# Editing a minibinder against a UBC core domain protein from Spirurina

The surface covered by this binder had two parts: the exposed edge of a target β-strand, where backbone groups were available for hydrogen bonds, and a neighboring helix lined with aromatic and aliphatic side chains. Loops flanked both. The target was a UBC core domain-containing protein from Spirurina, and the sequence used may be one domain of it.

Target sequence: MFIRRGVYVGAVLRFTLYLPDDFPSQKIPIVLFDEEVFHPHIEPATGELDLKRYFWDGWKPEKHHIYHILLIVQRTFFSFDADIASCVNKEAAKMLRDDREAFRLKAGEIIK

Starting minibinder, 63 residues: QKKLRFEIIINKNGVPIIYAIVDGKRFRVILDDDEEKPIRLADSKESFILYFDKNKIFLIKEQ

The predicted pose of the binder on its target:
Amino acid sequence: MFIRRGVYVGAVLRFTLYLPDDFPSQKIPIVLFDEEVFHPHIEPATGELDLKRYFWDGWKPEKHHIYHILLIVQRTFFSFDADIASCVNKEAAKMLRDDREAFRLKAGEIIK
Amino acid sequence: QKKLRFEIIINKNGVPIIYAIVDGKRFRVILDDDEEKPIRLADSKESFILYFDKNKIFLIKEQ
């Protein structure tokens, strides 16, 4: 945990949570970041946070709440990452696995 | 399409803090592990609940 604390320190990132027009429904809400963020779970082409790994069976209004999404966003910048195959940004995932200092430098340089 | 606007700031200790942006103002999001509660917001003086009614988003003052 503490090894990752220095990567995004000082960042101010903006994101938008998009709710579908028929919310609450089985459609998963979308989180998009305004800034480019180099992260295994953030889509590099769009800035979308990967929520499907948490809501793979769809959004369940009786069970899932918007604060769960906010907790996921918070944990994204705090938690240690998982298997490369599960990551939407495989370059970031591989770099984090293979060369943590390179990951730190690139992630820090991108958010400047 | 309904949109909620946020910022996330990673402080000097590496702790991510989320703020909701409502009418151009920042409100710190209070996140508990209590899964049944609505989203709570705070500024320096007051607490609010972020509430959805139909196609509109409201802040309701707590207390």

At the start, the binder's first strand paired with that edge, while binder P16, I18, L31 and I39 lay against the helix. Each trial edited the baseline, meaning the best design up to that point. All structures and outcomes here came from computer prediction, and none was measured in a lab.

Trial 1. K2I/I9V changed both ends of the paired segment, where binder K2 met target L19 and binder I9 rested on target V12. Predicted binding was about the same, and the starting design remained the baseline. Both replacements kept their contacts, including the hydrogen bond to L19, probably because that bond used only backbone atoms.

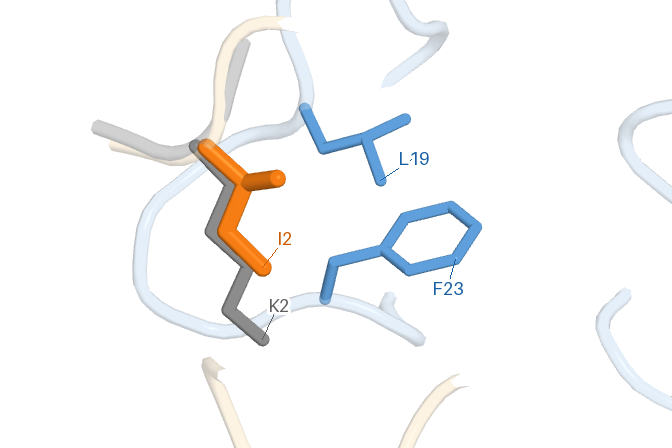
K2I beside target L19 and F23, with the old side chain gray, the new one orange and target residues blue. Each close-up shows one of several predicted models, with close polar atoms joined by dashes; only those that persist from model to model count as bonds in the text.

Trial 2. E35I/I39V edited two loop residues: E35 touched target Y67, and I39 touched target I66, Y67 and L70. The pair left predicted binding essentially unchanged and was not kept. I35 lay against target Y67 and H68, and the smaller V39 reached all three of its old partners, which suggested some tolerance in this loop.

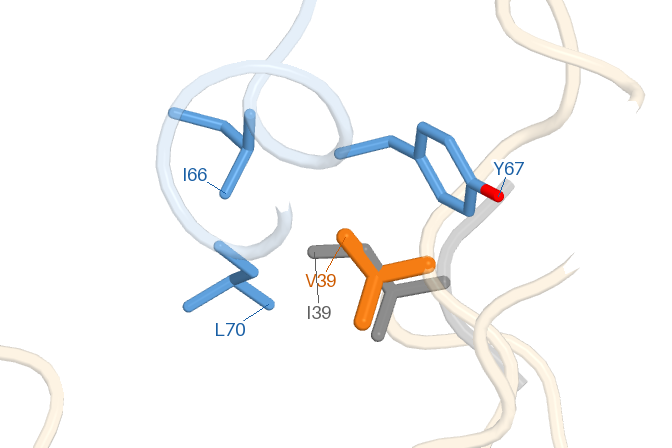
I39V with target I66, Y67 and L70.

Trial 3. E7Q/K37L removed two charges, from a glutamate lying against target R14 and a lysine grazing target Y67. Predicted binding hardly moved, so the baseline stood. Q7 rested on target V12 instead, and L37 stayed marginal. Neither charge appeared essential in this setting.

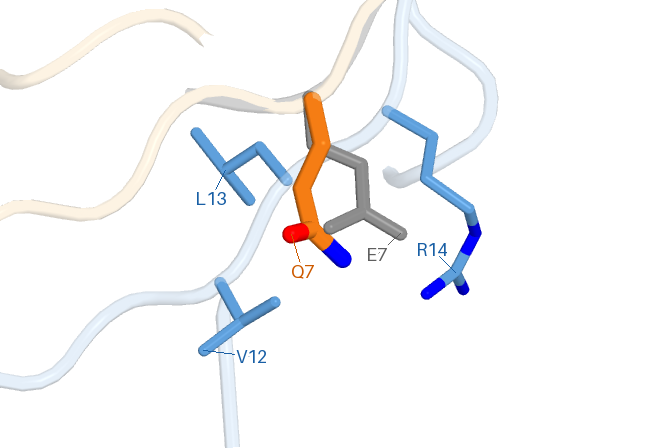
E7Q near target V12, L13 and R14.

Trial 4. In L4M/L31F/K37R, the outgoing L4 paired with target L17, L31 sat on target L70 and L71, and K37 brushed target Y67. The edits were predicted to strengthen binding, and all three entered the baseline. M4 kept the backbone bond but not the packing, F31 covered the same two leucines, and R37 made no lasting contact. Elsewhere, binder N55 gained a backbone hydrogen bond with target F23. That bond or the broader aromatic face may have helped, though no edit was tested alone.

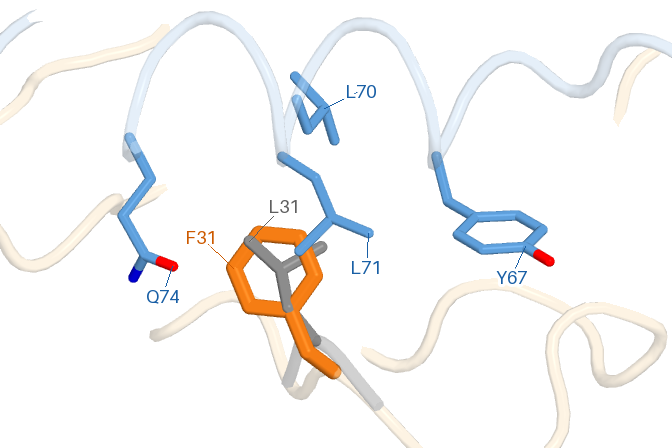
L31F with target Y67, L70, L71 and Q74.

Trial 5. E7Q/I10A/F52H came next. Binder E7 touched target R14, and F52 touched target L19 and I66. I10 nestled among target Y8, V9 and F77, with backbone bonds to G10 and A11. The set was predicted to weaken binding and was dropped. A10 retained only Y8, H52 shifted to target H65, Q7 added target V12, and binder N55 lost its hydrogen bonds. Reduced hydrophobic packing at positions 10 and 52 was a plausible cause.

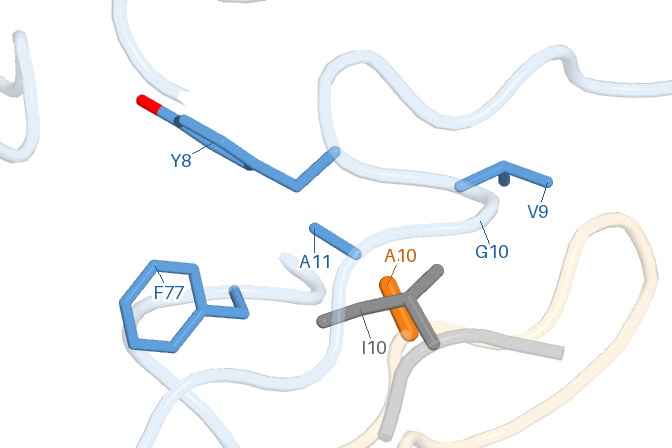
I10A among target Y8, V9, G10, A11 and F77.

Trial 6. I8F/K12P/E35M replaced an isoleucine seated among target L13, F15, V73 and F77, a lysine skimming target V9, and a glutamate hydrogen-bonded to target Y67. Predicted binding weakened, and the baseline stayed. F8 additionally reached target Q74, but binder I10 and P16 both came off F77, as though the ring had crowded them. M35 also lacked the side-chain bond to Y67.

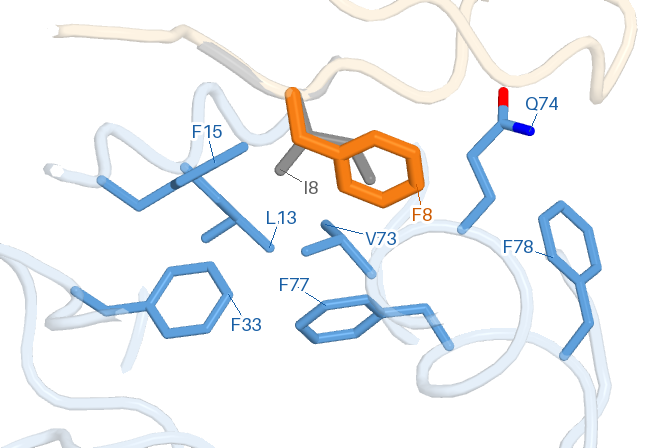
I8F with target L13, F15, V73, Q74 and F77.

Trial 7. E35K/N55T altered two polar contacts, E35 with target Y67 and N55 with the backbone of target D21 and F23. The pair was predicted to weaken binding and was set aside. Neither new residue held on to the target. Threonine lacks asparagine's amide and lysine reverses glutamate's charge, so either could have unsettled its loop.

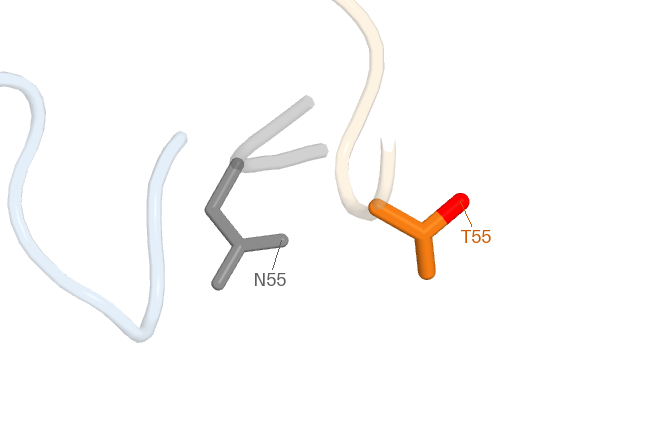
N55T with the old binder overlaid on the new pose and no target residue near enough to draw.

Trial 8. E35R/K54I changed the glutamate on target Y67 and a lysine resting on target P24. The prediction was weaker binding, so neither edit was kept. I54 still met P24, but R35 only grazed Y67, and binder N55 lost its bonds to target D21 and F23. As in trial 7, the cost may have come from loosening both loops.

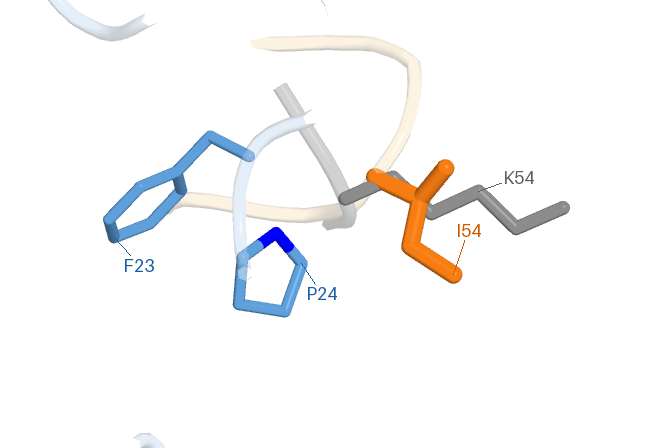
K54I beside target F23 and P24.

Trial 9. R5I/Y51A replaced a tyrosine with no stable target contact and an arginine with several. Binder R5 hydrogen-bonded to target T16 and formed a salt bridge with target D34, while sitting close to the positive target R14. The edits were predicted to strengthen binding, and both joined the baseline. I5 lay against R14, binder E7 gained a salt bridge to it, and binder F31 and D33 added helix contacts. Relief of charge repulsion likely outweighed the lost bonds, although Y51A may also have contributed.

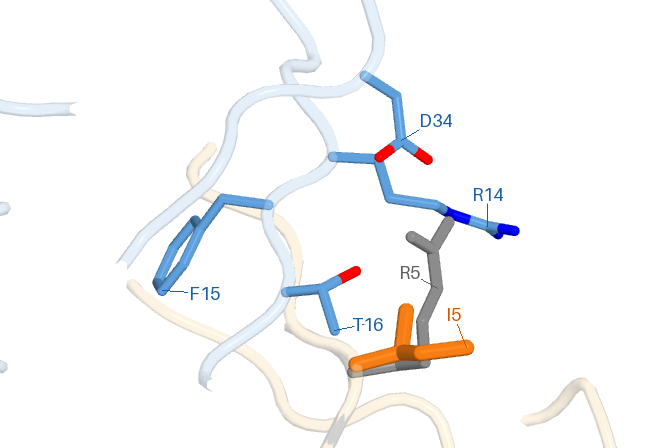
R5I with target R14, F15, T16 and D34.

Trial 10. In K3Q/K12A/N13D, the old K3 lay across target T16 and Y18, while K12 and N13 lightly touched target V9 and R5, respectively. The combination was predicted to weaken binding and was discarded. The new residues made the same contacts, which left the result largely unexplained, though binder E35 lost its hold on target H65.

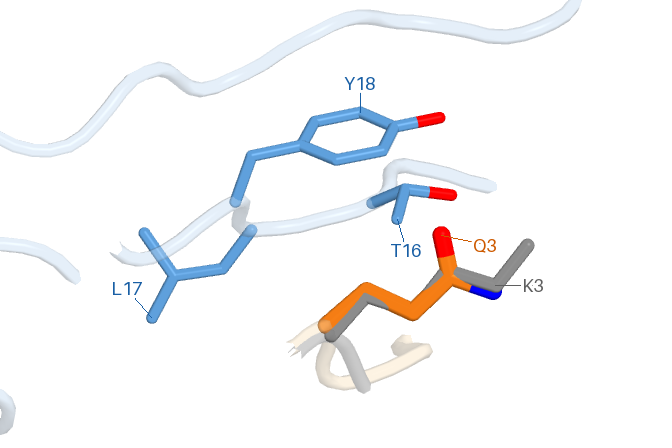
K3Q alongside target T16, L17 and Y18.

Trial 11. Q1G/K2I/I10P edited a free Q1, a K2 now salt-bridged to target D21, and the I10 lodged against target Y8, V9 and F77. Modelled binding weakened, leaving the baseline in place. G1 made a backbone bond to D21, I2 lost the salt bridge, and P10 only skimmed target Y8 and A11. Proline is compact and cannot donate a backbone hydrogen bond, making it a likely contributor.

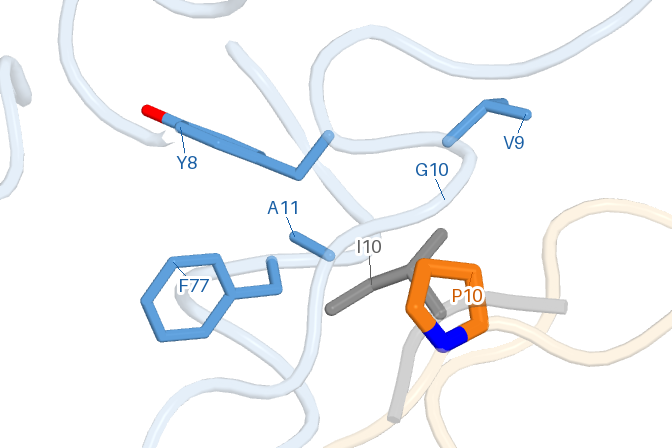
I10P near target Y8, V9, G10, A11 and F77.

Trial 12. K3Q/E7D/K54D involved K3 on target T16 and Y18, E7 on target R14, and K54 at the fringe of target L19, F23 and P24. It was predicted to weaken binding greatly and was rejected. Q3 kept its contacts, and D7 kept the salt bridge without the packing. Binder D33 and E35 lost contacts with target Y67 and H65. The shorter side chain or added negative charge may have mattered, but the size of the drop had no clear explanation.

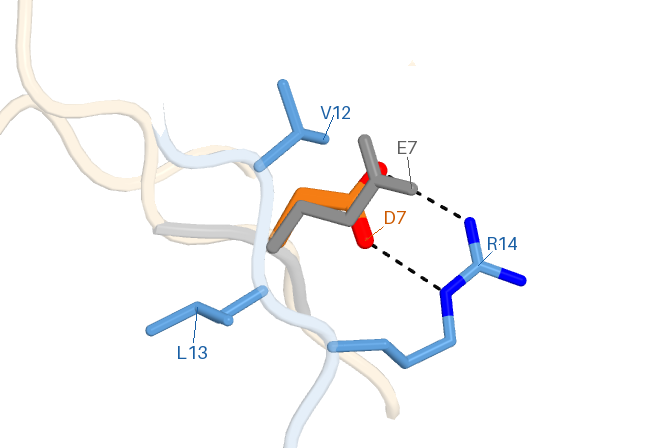
E7D with target V12, L13 and R14.

Trial 13. G14W/I57Y put aromatic rings in place of a glycine near target V9 and F78 and an isoleucine on target L19. Predicted binding fell sharply, and the baseline was retained. W14 merely brushed F78, and Y57 had no stable partner on the target. The extra bulk may have shifted the binder, or its fold may have needed glycine's flexibility.

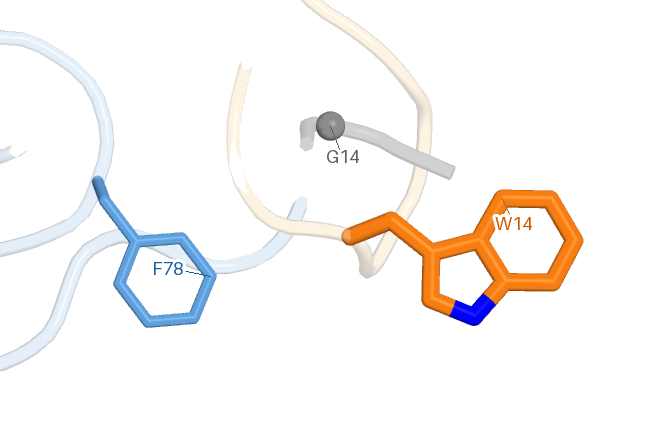
G14W near target F78, with the old binder overlaid on the new pose.

Trial 14. M4F/G14A enlarged the methionine paired with target L17 and the glycine near target V9 and F78. The edits were predicted to weaken binding substantially and went no further. F4 kept the backbone bond and reached target L19, while A14 hardly touched F78. Binder K2, I10 and F31 each lost a contact. A second large loss with G14 replaced hinted that glycine mattered, without isolating it.

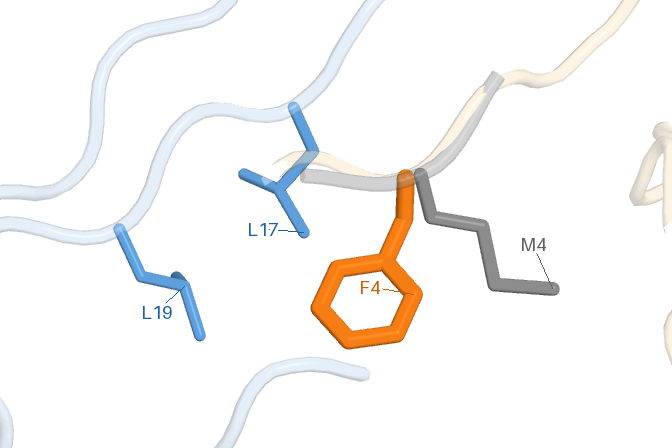
M4F beside target L17 and L19.

Trial 15. I10M/F31I exchanged hydrophobic residues at two sites, I10 on target Y8, V9 and F77, and F31 on target Y67, L70, L71 and Q74. Predicted binding held about level, and the baseline did not change. M10 lost V9 and its backbone bonds but still reached Y8 and F77, while I31 lost only Q74. Unlike alanine or proline, methionine spanned the gap to F77, which may have mattered more than those bonds.

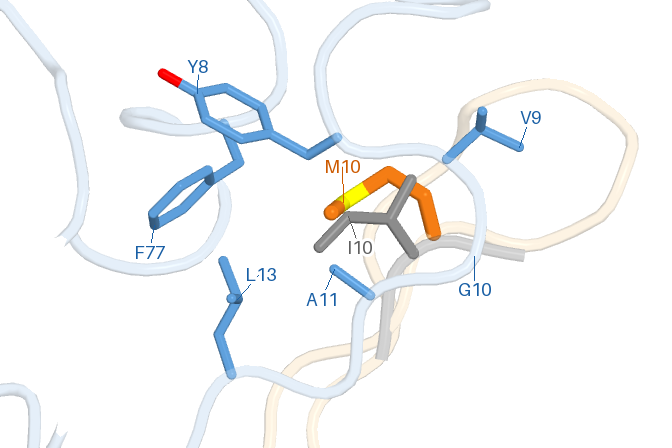
I10M with target Y8, V9, G10, A11, L13 and F77.

Trial 16. E35L/I39W/K54F changed E35 on target H65 and Y67, I39 on target I66, Y67 and L70, and K54 loosely beside target L19, F23 and P24. Binding was predicted to weaken greatly, and the set was dropped. L35 and W39 both lost touch with the target, while F54 found H65. Since isoleucine at 35 and valine at 39 had been tolerated, an oversized tryptophan was a reasonable suspect.

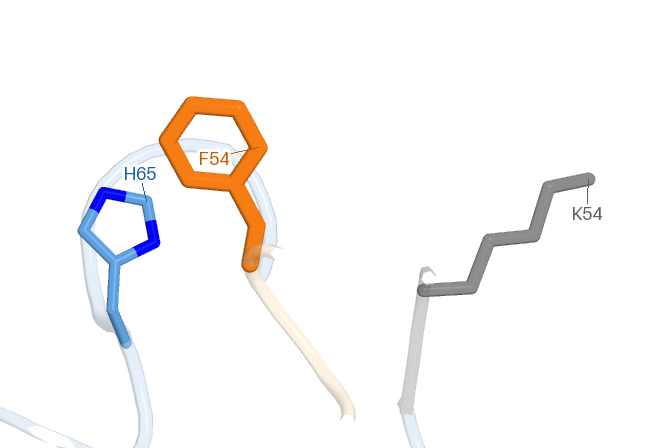
K54F near target H65, with the old binder overlaid on the new pose.

Trial 17. P16V/D32L/N55R replaced a proline against target Q74, F77 and F78, an aspartate grazing target Y67, and the asparagine bonded to target D21 and F23. Much weaker predicted binding ruled out the set. V16 lost F78, L32 made no lasting contact, and R55 gave up the hydrogen bonds. Disturbing helix and loop contacts together probably accounted for the loss.

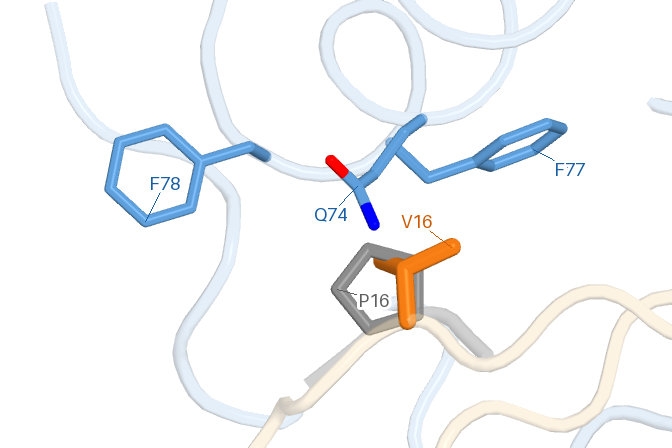
P16V with target Q74, F77 and F78.

Trial 18. F6I/D33Y edited a ring set among target F15, L17 and L70 and an aspartate on target Y67. The pair was predicted to weaken binding severely and was not adopted. I6 kept the backbone bond to F15 but fell short of L17, and Y33 moved to target L71. Binder I8 and I18 also lost contacts, suggesting that the phenylalanine had helped organize the surrounding packing.

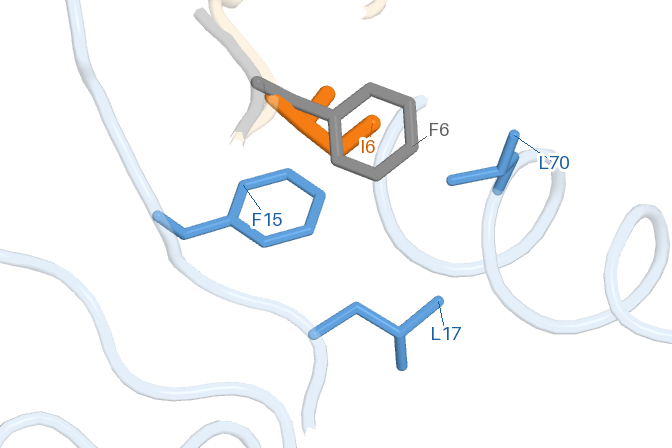
F6I among target F15, L17 and L70.

Trial 19. I8W/P16S/D33M changed I8 among target L13, F15, V73 and F77, P16 on target Q74, F77 and F78, and D33 on target Y67. Predicted binding weakened steeply, and the baseline stood. W8 gained Q74 and F78 but lost F15, S16 made only a hydrogen bond to Q74, and M33 disengaged. As with I8F, binder I10 came off F77, consistent with crowding by a large ring.

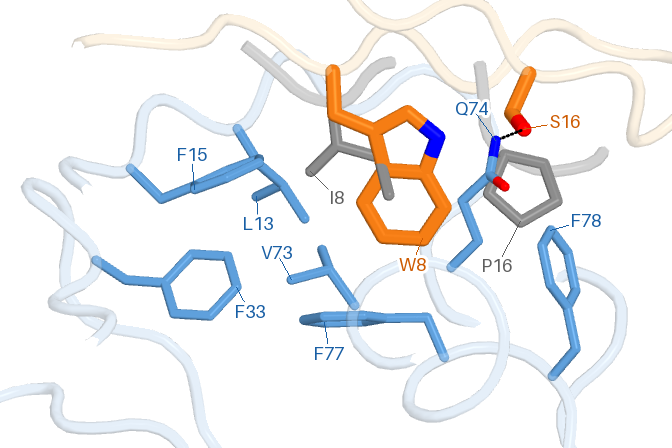
I8W and P16S with target L13, F15, V73, Q74, F77 and F78.

The best design overall came from trial 9 and carried L4M/R5I/L31F/K37R/Y51A. It was predicted to bind far more strongly than the start, and its interface was modelled with confidence.

Final sequence: QKKMIFEIIINKNGVPIIYAIVDGKRFRVIFDDDEERPIRLADSKESFILAFDKNKIFLIKEQ

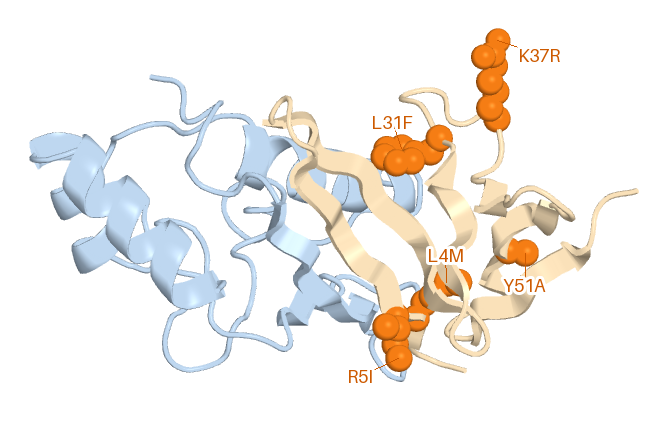
The final complex, with the target pale blue, the binder pale orange and side chains that differ from the start as orange spheres.

The predictions favored a binder that paired with the target's strand edge through the backbone at positions 2, 4, 6, 8 and 10, while filling the space toward the helix with well-sized hydrophobic groups. Because edits came in groups, each preference remained an inference: phenylalanine at 6, isoleucine rather than a ring at 8, and isoleucine or methionine at 10 to reach target F77. Beside target R14, a nonpolar residue at 5 and glutamate at 7 fared well.

On the helix, the favored design used binder P16, I18, a hydrophobic residue at 31 and a modest aliphatic one at 39, while N55 bonded to the target's loop backbone. The changes to avoid, by these predictions, were positive charge next to target R14, bulky rings at 8 or 39, alanine or proline at 10, and replacement of binder G14, P16 or N55.